Student: How does a small protein grip a helical surface where greasy side chains lie among charged and polar ones? The target is a protein containing a DnaA C-terminal domain, from a prokaryotic dsDNA virus, and the design is an 81-residue minibinder.

Target: MIQKEINKIKFIAEQYLDIPLGSIDGEKRTRDISLARMVVGAFIICDLDISIGKACKLLNRDRTSFYFYQKKYKEYMSDCKIYPEYIELYNFIHDTYMNDQKSLLKDANTKNWLYKLETVKNHQKIIDRKMKQIEKEAKMLGI

Starting binder: SREAHRNLSMKETAVLFFSIYSRFSLATGGAADNEAQRRYVAFKERYKATGDKAAAFDEMVRALDRLAARYGLEEILNRTL

Folding the sequences together gives this model.
């Protein structure tokens, strides 16, 4: 579900910045917590393409906050010298989350391939049984 | 593979852990999420306290083995590690 993905992204950000679990959802506005919220908010609306209306509900933040996150995303992503730590966190979240999504897709495709292989193996067993019966019938007919 | 992973950088270890976390979360519908998160936090705190990353990693893996056994996730853990 989408909330589980948001929770994963928050966890990645919190562990990168070494801030307490749940810091993004809390009320503190320290520099690292504010950075985490800003990057996570931006990633959700700009990279995952989730509407600001939905993002407000998922993160329990005002729409004004997301307009600010979007503005800062555009500013900081335009020049890596403005706020290098923002870029570093954003890239870490992006790479970690996207690599994990690719790996999960590969696992699902592998599972589907294994089901296809098992289906073909079962069909071969049926064909083998039919061939044995045809061979048995040929012997009974003397052909 | 567990042995090879003991020497990963902290960034590489985080990526490995998030992979395990995601698979446990998917398989359990989120039931294992809080405990898995606490085990990673504990790993980092142990490493900070002792300076011995390999020992902290081994302790985390043992805790993840116990978590996996509780939820029937041993194959997922072994394949990922």
């Amino acid at each position: 579900m989408i909330q589980k993905e948001i929770n994963k992204i928050k966890f990645i950000a919190e562990q990168y910045l070494d801030i307490p679990l749940g810091s993004i959802d809390g009320e503190k506005r320290t520099r690292d917590i504010s950075l985490a919220r800003m990057v996570v908010g931006a990633f959700i609306i700009c990279d995952l393409d989730i509407s600001i209306g939905k993002a407000c509900k998922l993160l329990n933040r005002d729409r004004t906050s997301f307009y600010f996150y979007q503005k800062k995303y555009k500013e900081y992503m335009s020049d890596c010298k403005i706020y290098p730590e923002y870029i570093e966190l954003y890239n870490f979240i992006h790479d970690t989350y996207m690599n994990d999504q690719k790996s999960l897709l590969k696992d699902a495709n592998t599972k589907n391939w294994l089901y296809k292989l098992e289906t073909v193996k079962n069909h071969q067993k049926i064909i083998d049984r039919k061939m044995k019966q045809i061979e048995k019938e040929a012997k009974m007919l003397g052909i | 593979s567990r042995e090879a992973h003991r020497n990963l950088s902290m960034k590489e270890t985080a990526v490995l852990f998030f992979s395990i976390y995601s698979r446990f979360s998917l398989a359990t519908g989120g039931a294992a999420d809080n405990e898995a998160q606490r085990r990673y936090v504990a790993f980092k705190e142990r490493y900070k306290a002792t300076g011995d990353k390999a020992a902290a990693f081994d302790e985390m893996v043992r805790a993840l083995d116990r978590l996996a056994a509780r939820y029937g996730l041993e194959e997922i853990l072994n394949r990922t590690l």

Tutor: It has to cover the nonpolar groups without stranding a charge. Here the target presents F11, I12, Y16, L21 and F92 alongside K8, Q15, D18, D100 and D107, facing the binder's second and third helices. All structures and binding effects here are computed rather than measured, so they may be mistaken. Each trial is compared with the baseline, the best design so far.

Student: The first trial changes the binder's K to I at position 11, where lysine only grazes target Y16 and F92. What happens?

Tutor: It ranks better and becomes the baseline. Isoleucine packs against both rings, probably suiting them as a compact nonpolar group. Binder V15 also gains contact with target F92, and binder Y21 with target K8.

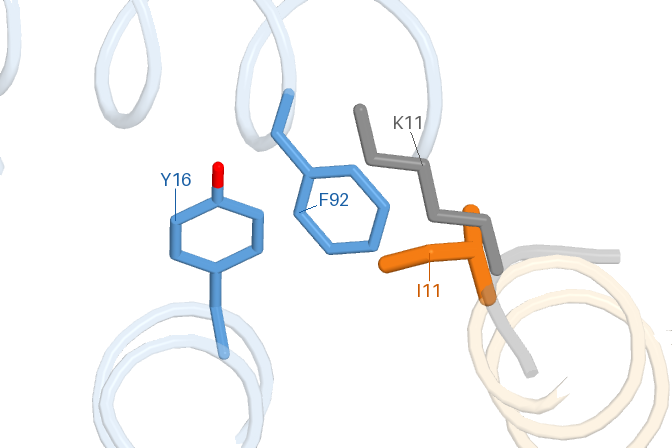
K to I at position 11 beside target Y16 and F92, with the old side chain gray, the new one orange and target residues blue. These views use one predicted model apiece and draw its polar contacts as dashes; the text counts only contacts that most of the models share.

Student: Next come F to S at position 18 and K to E at position 48. Binder F18 lies against target K8, I12, T96, Y97 and D100, while binder K48 has no steady partner.

Tutor: This ranks far worse, with no reliable pose predicted. Serine could hardly fill the ring's space, but the charge reversal may matter too.

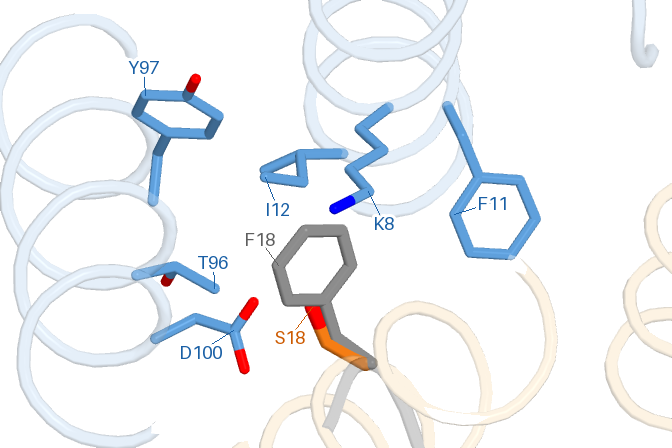
F to S at position 18, overlaid on the baseline pose, with target K8, I12 and T96.

Student: What about S to R at position 19 with K to R at position 44? The serine brushes target D100. The lysine hydrogen-bonds to target Q15, including its backbone, and forms a salt bridge with target D18.

Tutor: The pair is expected to hurt. Binder R19 only skims target D100 and S103, while binder R44 keeps the lysine's bonds and adds packing on target D18. These contacts don't explain the drop.

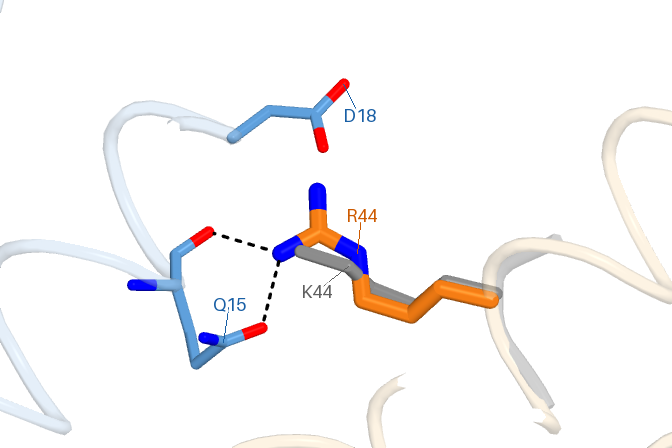
K to R at position 44, with target Q15 and D18.

Student: And K to R at position 44 alone, replacing that same link to target Q15 and D18?

Tutor: That ranks far worse, and its placement is uncertain. Arginine keeps the charge, but its broad, flat tip may fit less well. Why it fares worse alone is unclear.

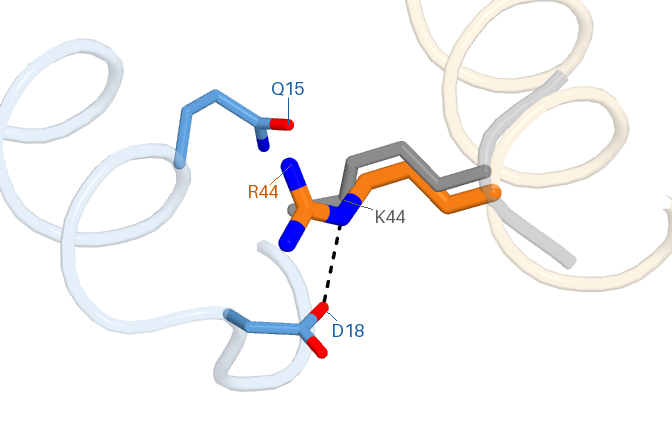
K to R at position 44 as a single substitution, near target Q15 and D18.

Student: Binder Q37 rests on target F11. How does Q to K at position 37 fare?

Tutor: It is expected to hurt badly, and no dependable pose emerges. A full charge may be unwelcome at the edge of this nonpolar patch.

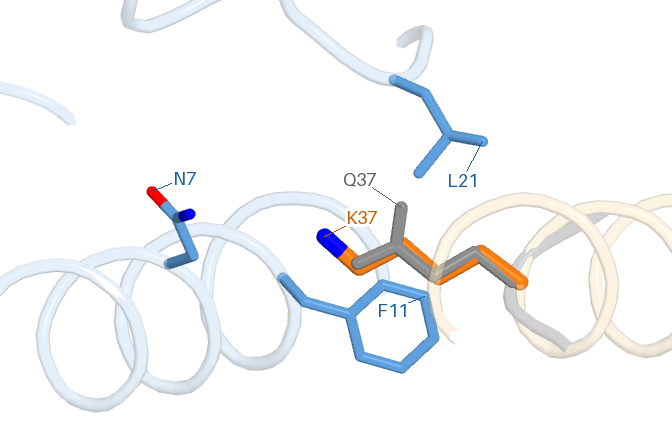
Q to K at position 37, overlaid on the baseline pose, with target N7, F11 and L21.

Student: Now take S to G at position 19 and Y to F at position 40. The serine barely reaches target D100, and the tyrosine packs against target F11 and Q15.

Tutor: Together they rank better, and both enter the baseline. Glycine still just brushes target D100, and phenylalanine keeps the tyrosine's partners. The ring's hydroxyl seems dispensable, but the contacts don't reveal which substitution helps.

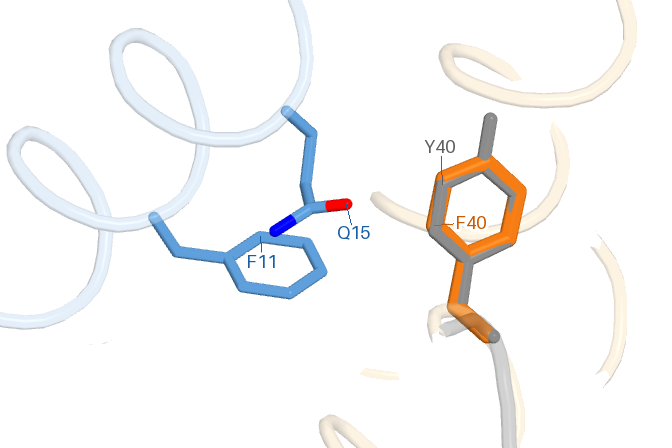
Y to F at position 40, with target F11 and Q15.

Student: Then G to D at position 30 and D to Y at position 33? The glycine sits in a binder loop, just touching target K4, and the aspartate has no lasting contact.

Tutor: The variant ranks much worse and lacks a credible pose. Perhaps the loop needs glycine's backbone freedom, though the bulky tyrosine could also be responsible.

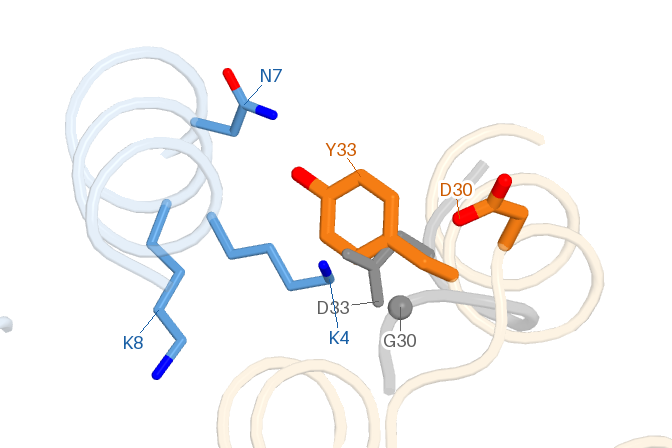
G to D at position 30 and D to Y at position 33, overlaid on the baseline pose, with target K4, N7 and K8.

Student: Suppose we pair V to I at position 15, which contacts target F92, with G to A at position 30, lightly touching target K4.

Tutor: These small changes are expected to hurt greatly. Isoleucine still meets target F92, but alanine has no steady contact, and binder G29 loses a backbone hydrogen bond to target K4. That again suggests a sensitive loop, without ruling out crowding by isoleucine.

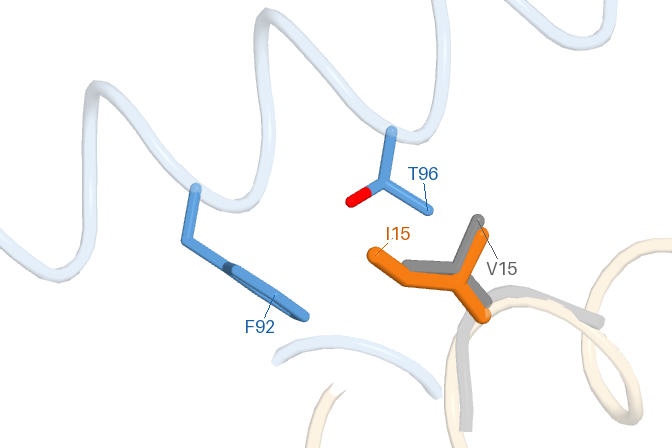
V to I at position 15, with target F92 and T96.

Student: Binder F17 and F40 both lean on target F11, and the latter also on target Q15. What of F to R at position 17 with F to Q at position 40?

Tutor: It ranks far worse, with no convincing arrangement of the complex. Swapping both rings for polar groups probably strips nonpolar cover from target F11.

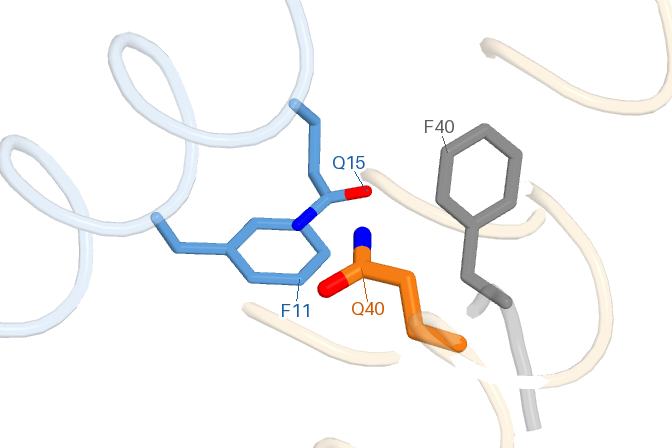
F to Q at position 40, overlaid on the baseline pose, with target F11 and Q15.

Student: Next are D to T at position 33, which has no stable partner, and V to S at position 41, which packs against target L21.

Tutor: A heavy loss is expected, and the pose is unreliable. Serine is a poor match for leucine, although both variants replacing binder D33 fare badly, so that residue may matter as well.

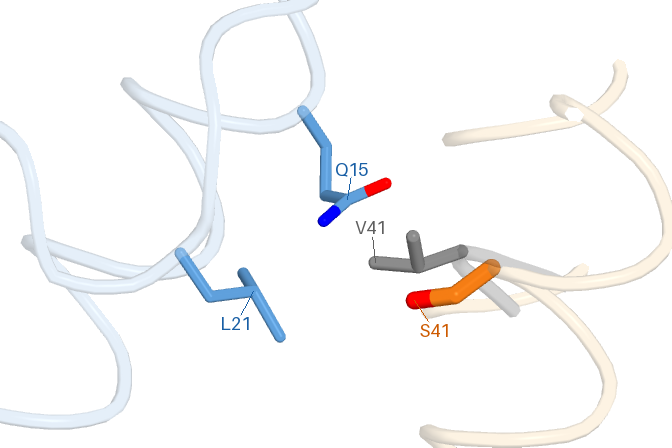
V to S at position 41, with target Q15 and L21.

Student: How about F to L at position 17 and F to E at position 18? The first ring meets target F11, and the second target K8, I12, T96, Y97 and D100.

Tutor: They rank far below the baseline, with no trustworthy pose. Leucine stays nonpolar, whereas glutamate could put a charge near target I12 and D100, but this trial can't separate them.

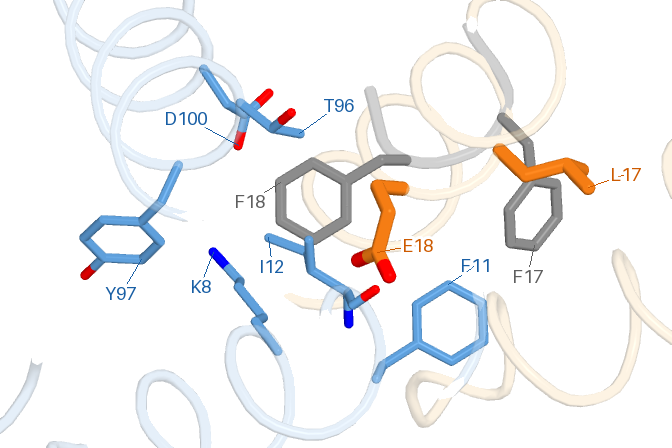
F to L at position 17 and F to E at position 18, overlaid on the baseline pose, with target K8, F11, I12 and D100.

Student: Another pair is Y to F at position 21 and R to Q at position 38. The tyrosine lies on target K8 and F11, and the arginine grazes target L21.

Tutor: This is expected to hurt severely, leaving the binder's placement in doubt. The old contacts don't say whether the missing hydroxyl or the missing charge is responsible.

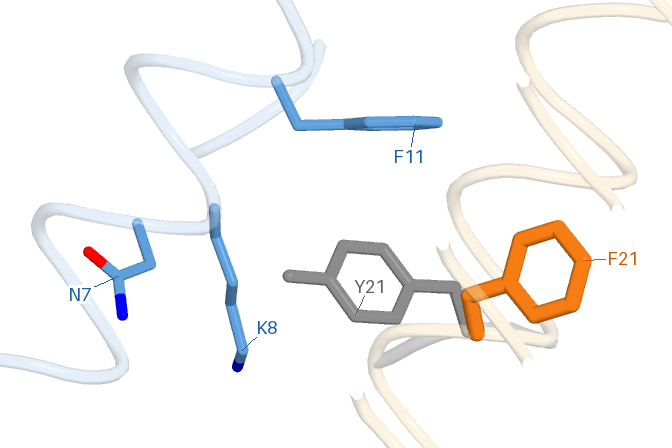
Y to F at position 21, overlaid on the baseline pose, with target N7, K8 and F11.

Student: K to R at position 44 returns, now on the baseline with binder G19 and F40. The lysine still bonds to target Q15 and D18.

Tutor: It ranks worse. Arginine packs on target D18 and keeps the salt bridge, but loses the hydrogen bonds to target Q15, while binder I11 regains target F92. Since those bonds survive in an earlier arginine variant that also ranks worse, their loss can't be the whole reason.

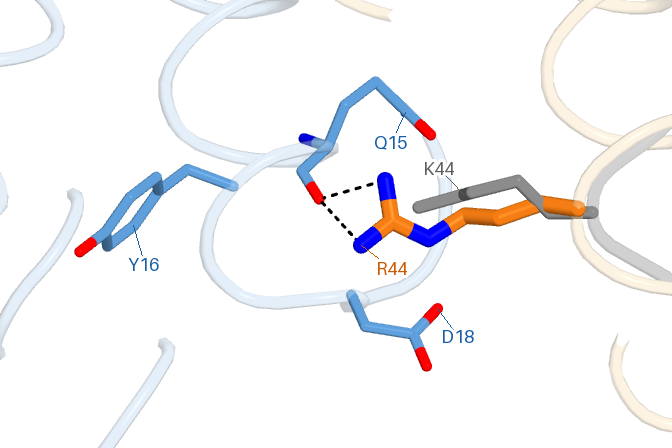
K to R at position 44, with target Q15, Y16 and D18.

Student: What follows from I to K at position 11 with A to F at position 14? The isoleucine contacts target Y16, and the alanine makes no steady contact.

Tutor: The combination is expected to help, and it becomes the baseline. The restored lysine packs on target Y16, and the new ring reaches target F11, I12, Q15 and F92. Binder F18 gains target F11 as binder F40 loses it. Filling unused nonpolar space is a plausible explanation, though neither substitution is tested alone.

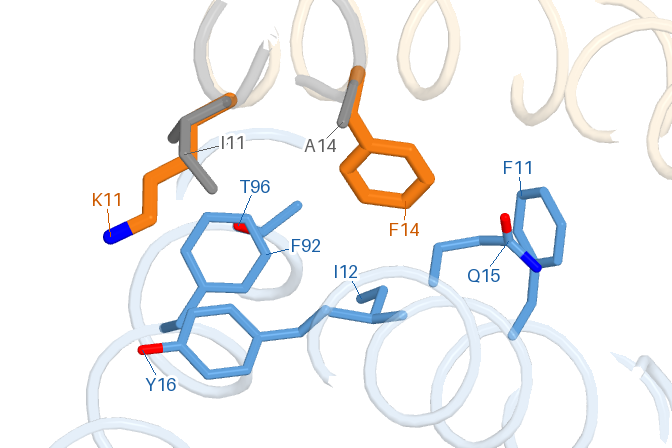
I to K at position 11 and A to F at position 14, with target F11, I12, Q15, Y16 and F92.

Student: Consider F to W at position 18 and R to L at position 23. The ring covers target K8, F11, I12, T96 and D100. The arginine forms salt bridges with target D100 and D107, hydrogen-bonds to S103 and packs on L104.

Tutor: The result ranks far worse, and the pose shifts. Tryptophan keeps most partners and bonds to the backbone of target T96, but leucine moves to target L117 and V120. Binder S25 gains a bond to target K8, while binder K11, V15 and Y21 lose packing. Extra bulk, lost charge pairing or both may displace the binder.

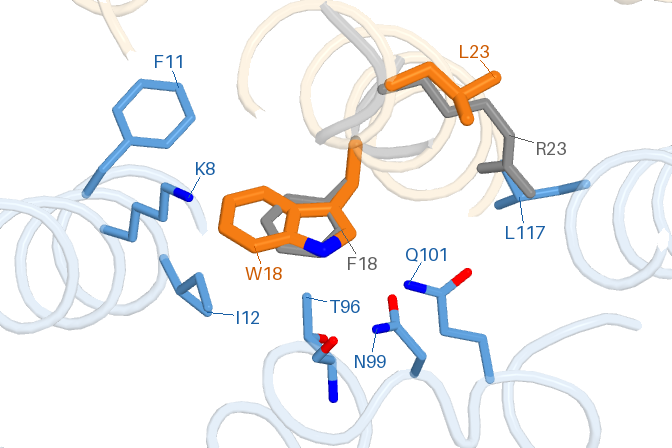
F to W at position 18 and R to L at position 23, with the old binder overlaid on the variant's pose, near target F11, I12, T96 and L117.

Student: And K to V at position 11, which rests on target Y16, with F to M at position 17, which rests on target F11?

Tutor: The ranking is about level, so the baseline stays. Valine only brushes target F92, methionine has no steady partner, and binder V15 loses target F92. Binder F40 regains target F11, which may compensate.

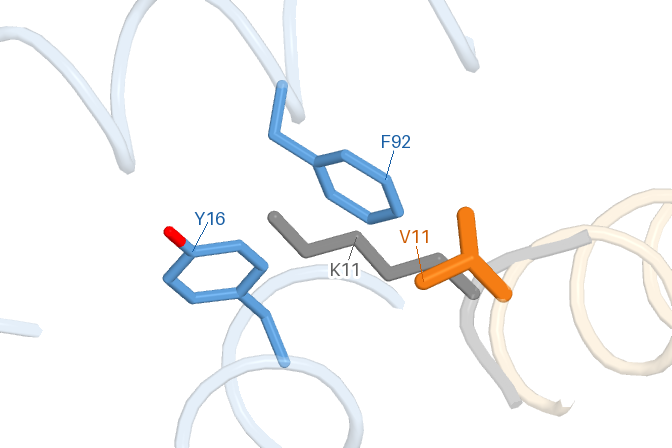
K to V at position 11, with target Y16 and F92.

Student: Next, R to M at position 23 and Q to N at position 37. The arginine engages target D100, S103, L104 and D107, and the glutamine touches target F11 and L21.

Tutor: They are expected to hurt considerably, and no firm pose is found. Methionine can't form salt bridges, and the shorter asparagine may not reach its neighbors. Either could contribute.

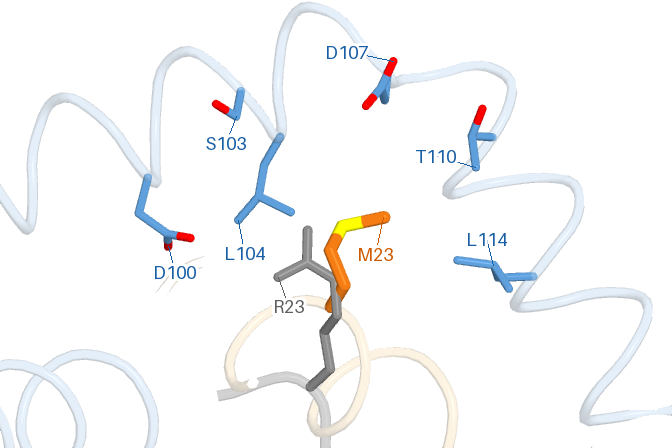
R to M at position 23, with target D100, S103, L104 and D107.

Student: What about F to W at position 14, which packs on target F11, I12, Q15 and F92, plus R to K at position 23, with its hold on target D100, S103, L104 and D107?

Tutor: Little change is expected, and neither is kept. Tryptophan retains the ring's partners and adds packing and a hydrogen bond with target T96. Lysine keeps only the bridge to target D107, and binder K11 and V15 lose their packing. Gains and losses may cancel.

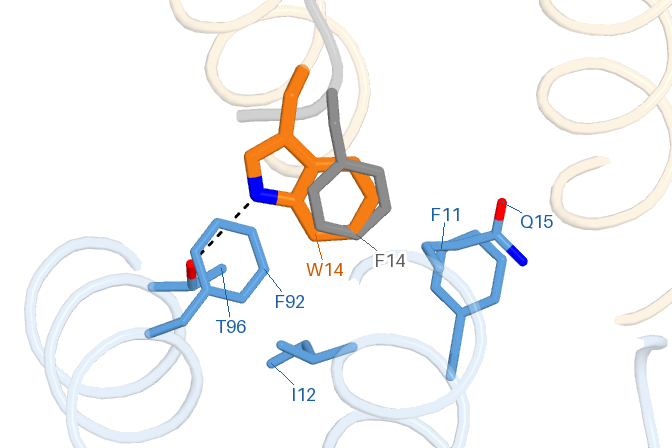
F to W at position 14, with target F11, I12, Q15, F92 and T96.

Student: How does F to E at position 18 fare alone, replacing the ring against target K8, F11, I12, T96 and D100?

Tutor: It ranks far worse. Glutamate still touches target K8, I12 and T96, but sits near the like charge of D100, and binder K11, V15 and Y21 lose contacts. Repulsion probably adds to the loss of a well-fitting ring.

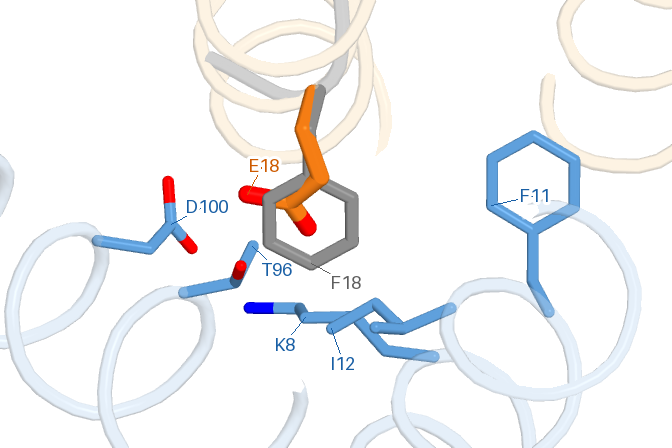
F to E at position 18, with target K8, F11, I12, T96 and D100.

Student: Which design is best overall, and what does this target want?

Tutor: The best carries A to F at position 14, S to G at position 19 and Y to F at position 40, with lysine back at position 11. It ranks far better than the start, with a confidently predicted interface.

Final binder: SREAHRNLSMKETFVLFFGIYSRFSLATGGAADNEAQRRFVAFKERYKATGDKAAAFDEMVRALDRLAARYGLEEILNRTL

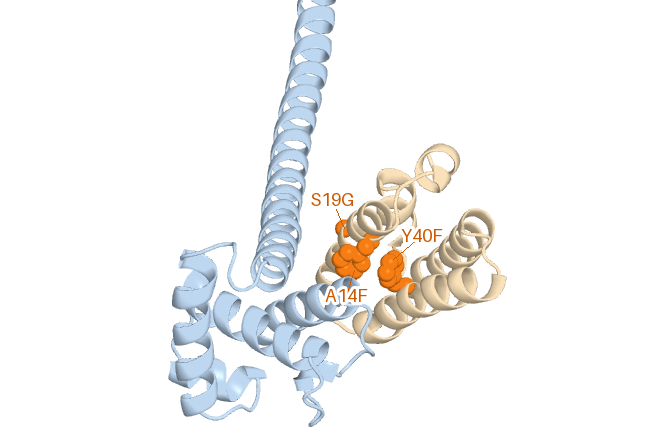
The final complex, with the target pale blue, the binder pale orange and side chains that differ from the start as orange spheres.

Tutor: The predictions favor an aromatic center, with binder F14 and F18 covering target F11 and I12 and reaching F92 and T96. Tryptophan appears tolerable at binder position 14, and positions 11 and 17 allow some variation. Around these, binder V15 meets target F92, binder Y21 and Q37 meet target F11, binder F40 meets target Q15, and binder V41 meets target L21.

At the edges, they favor positive charges facing the target's aspartates. Binder R23 pairs with target D100 and D107, and binder R79 also with D107. Binder K44 and K48 pair with target D18, and binder S22 hydrogen-bonds to target K8 and D100.

The clearest things to avoid in the binder are glutamate at position 18, lysine at 37 and arginine at 44. On evidence from paired substitutions only, the predictions also favor keeping glycine at 30, a positive charge at 23, and nonpolar side chains at 40 and 41.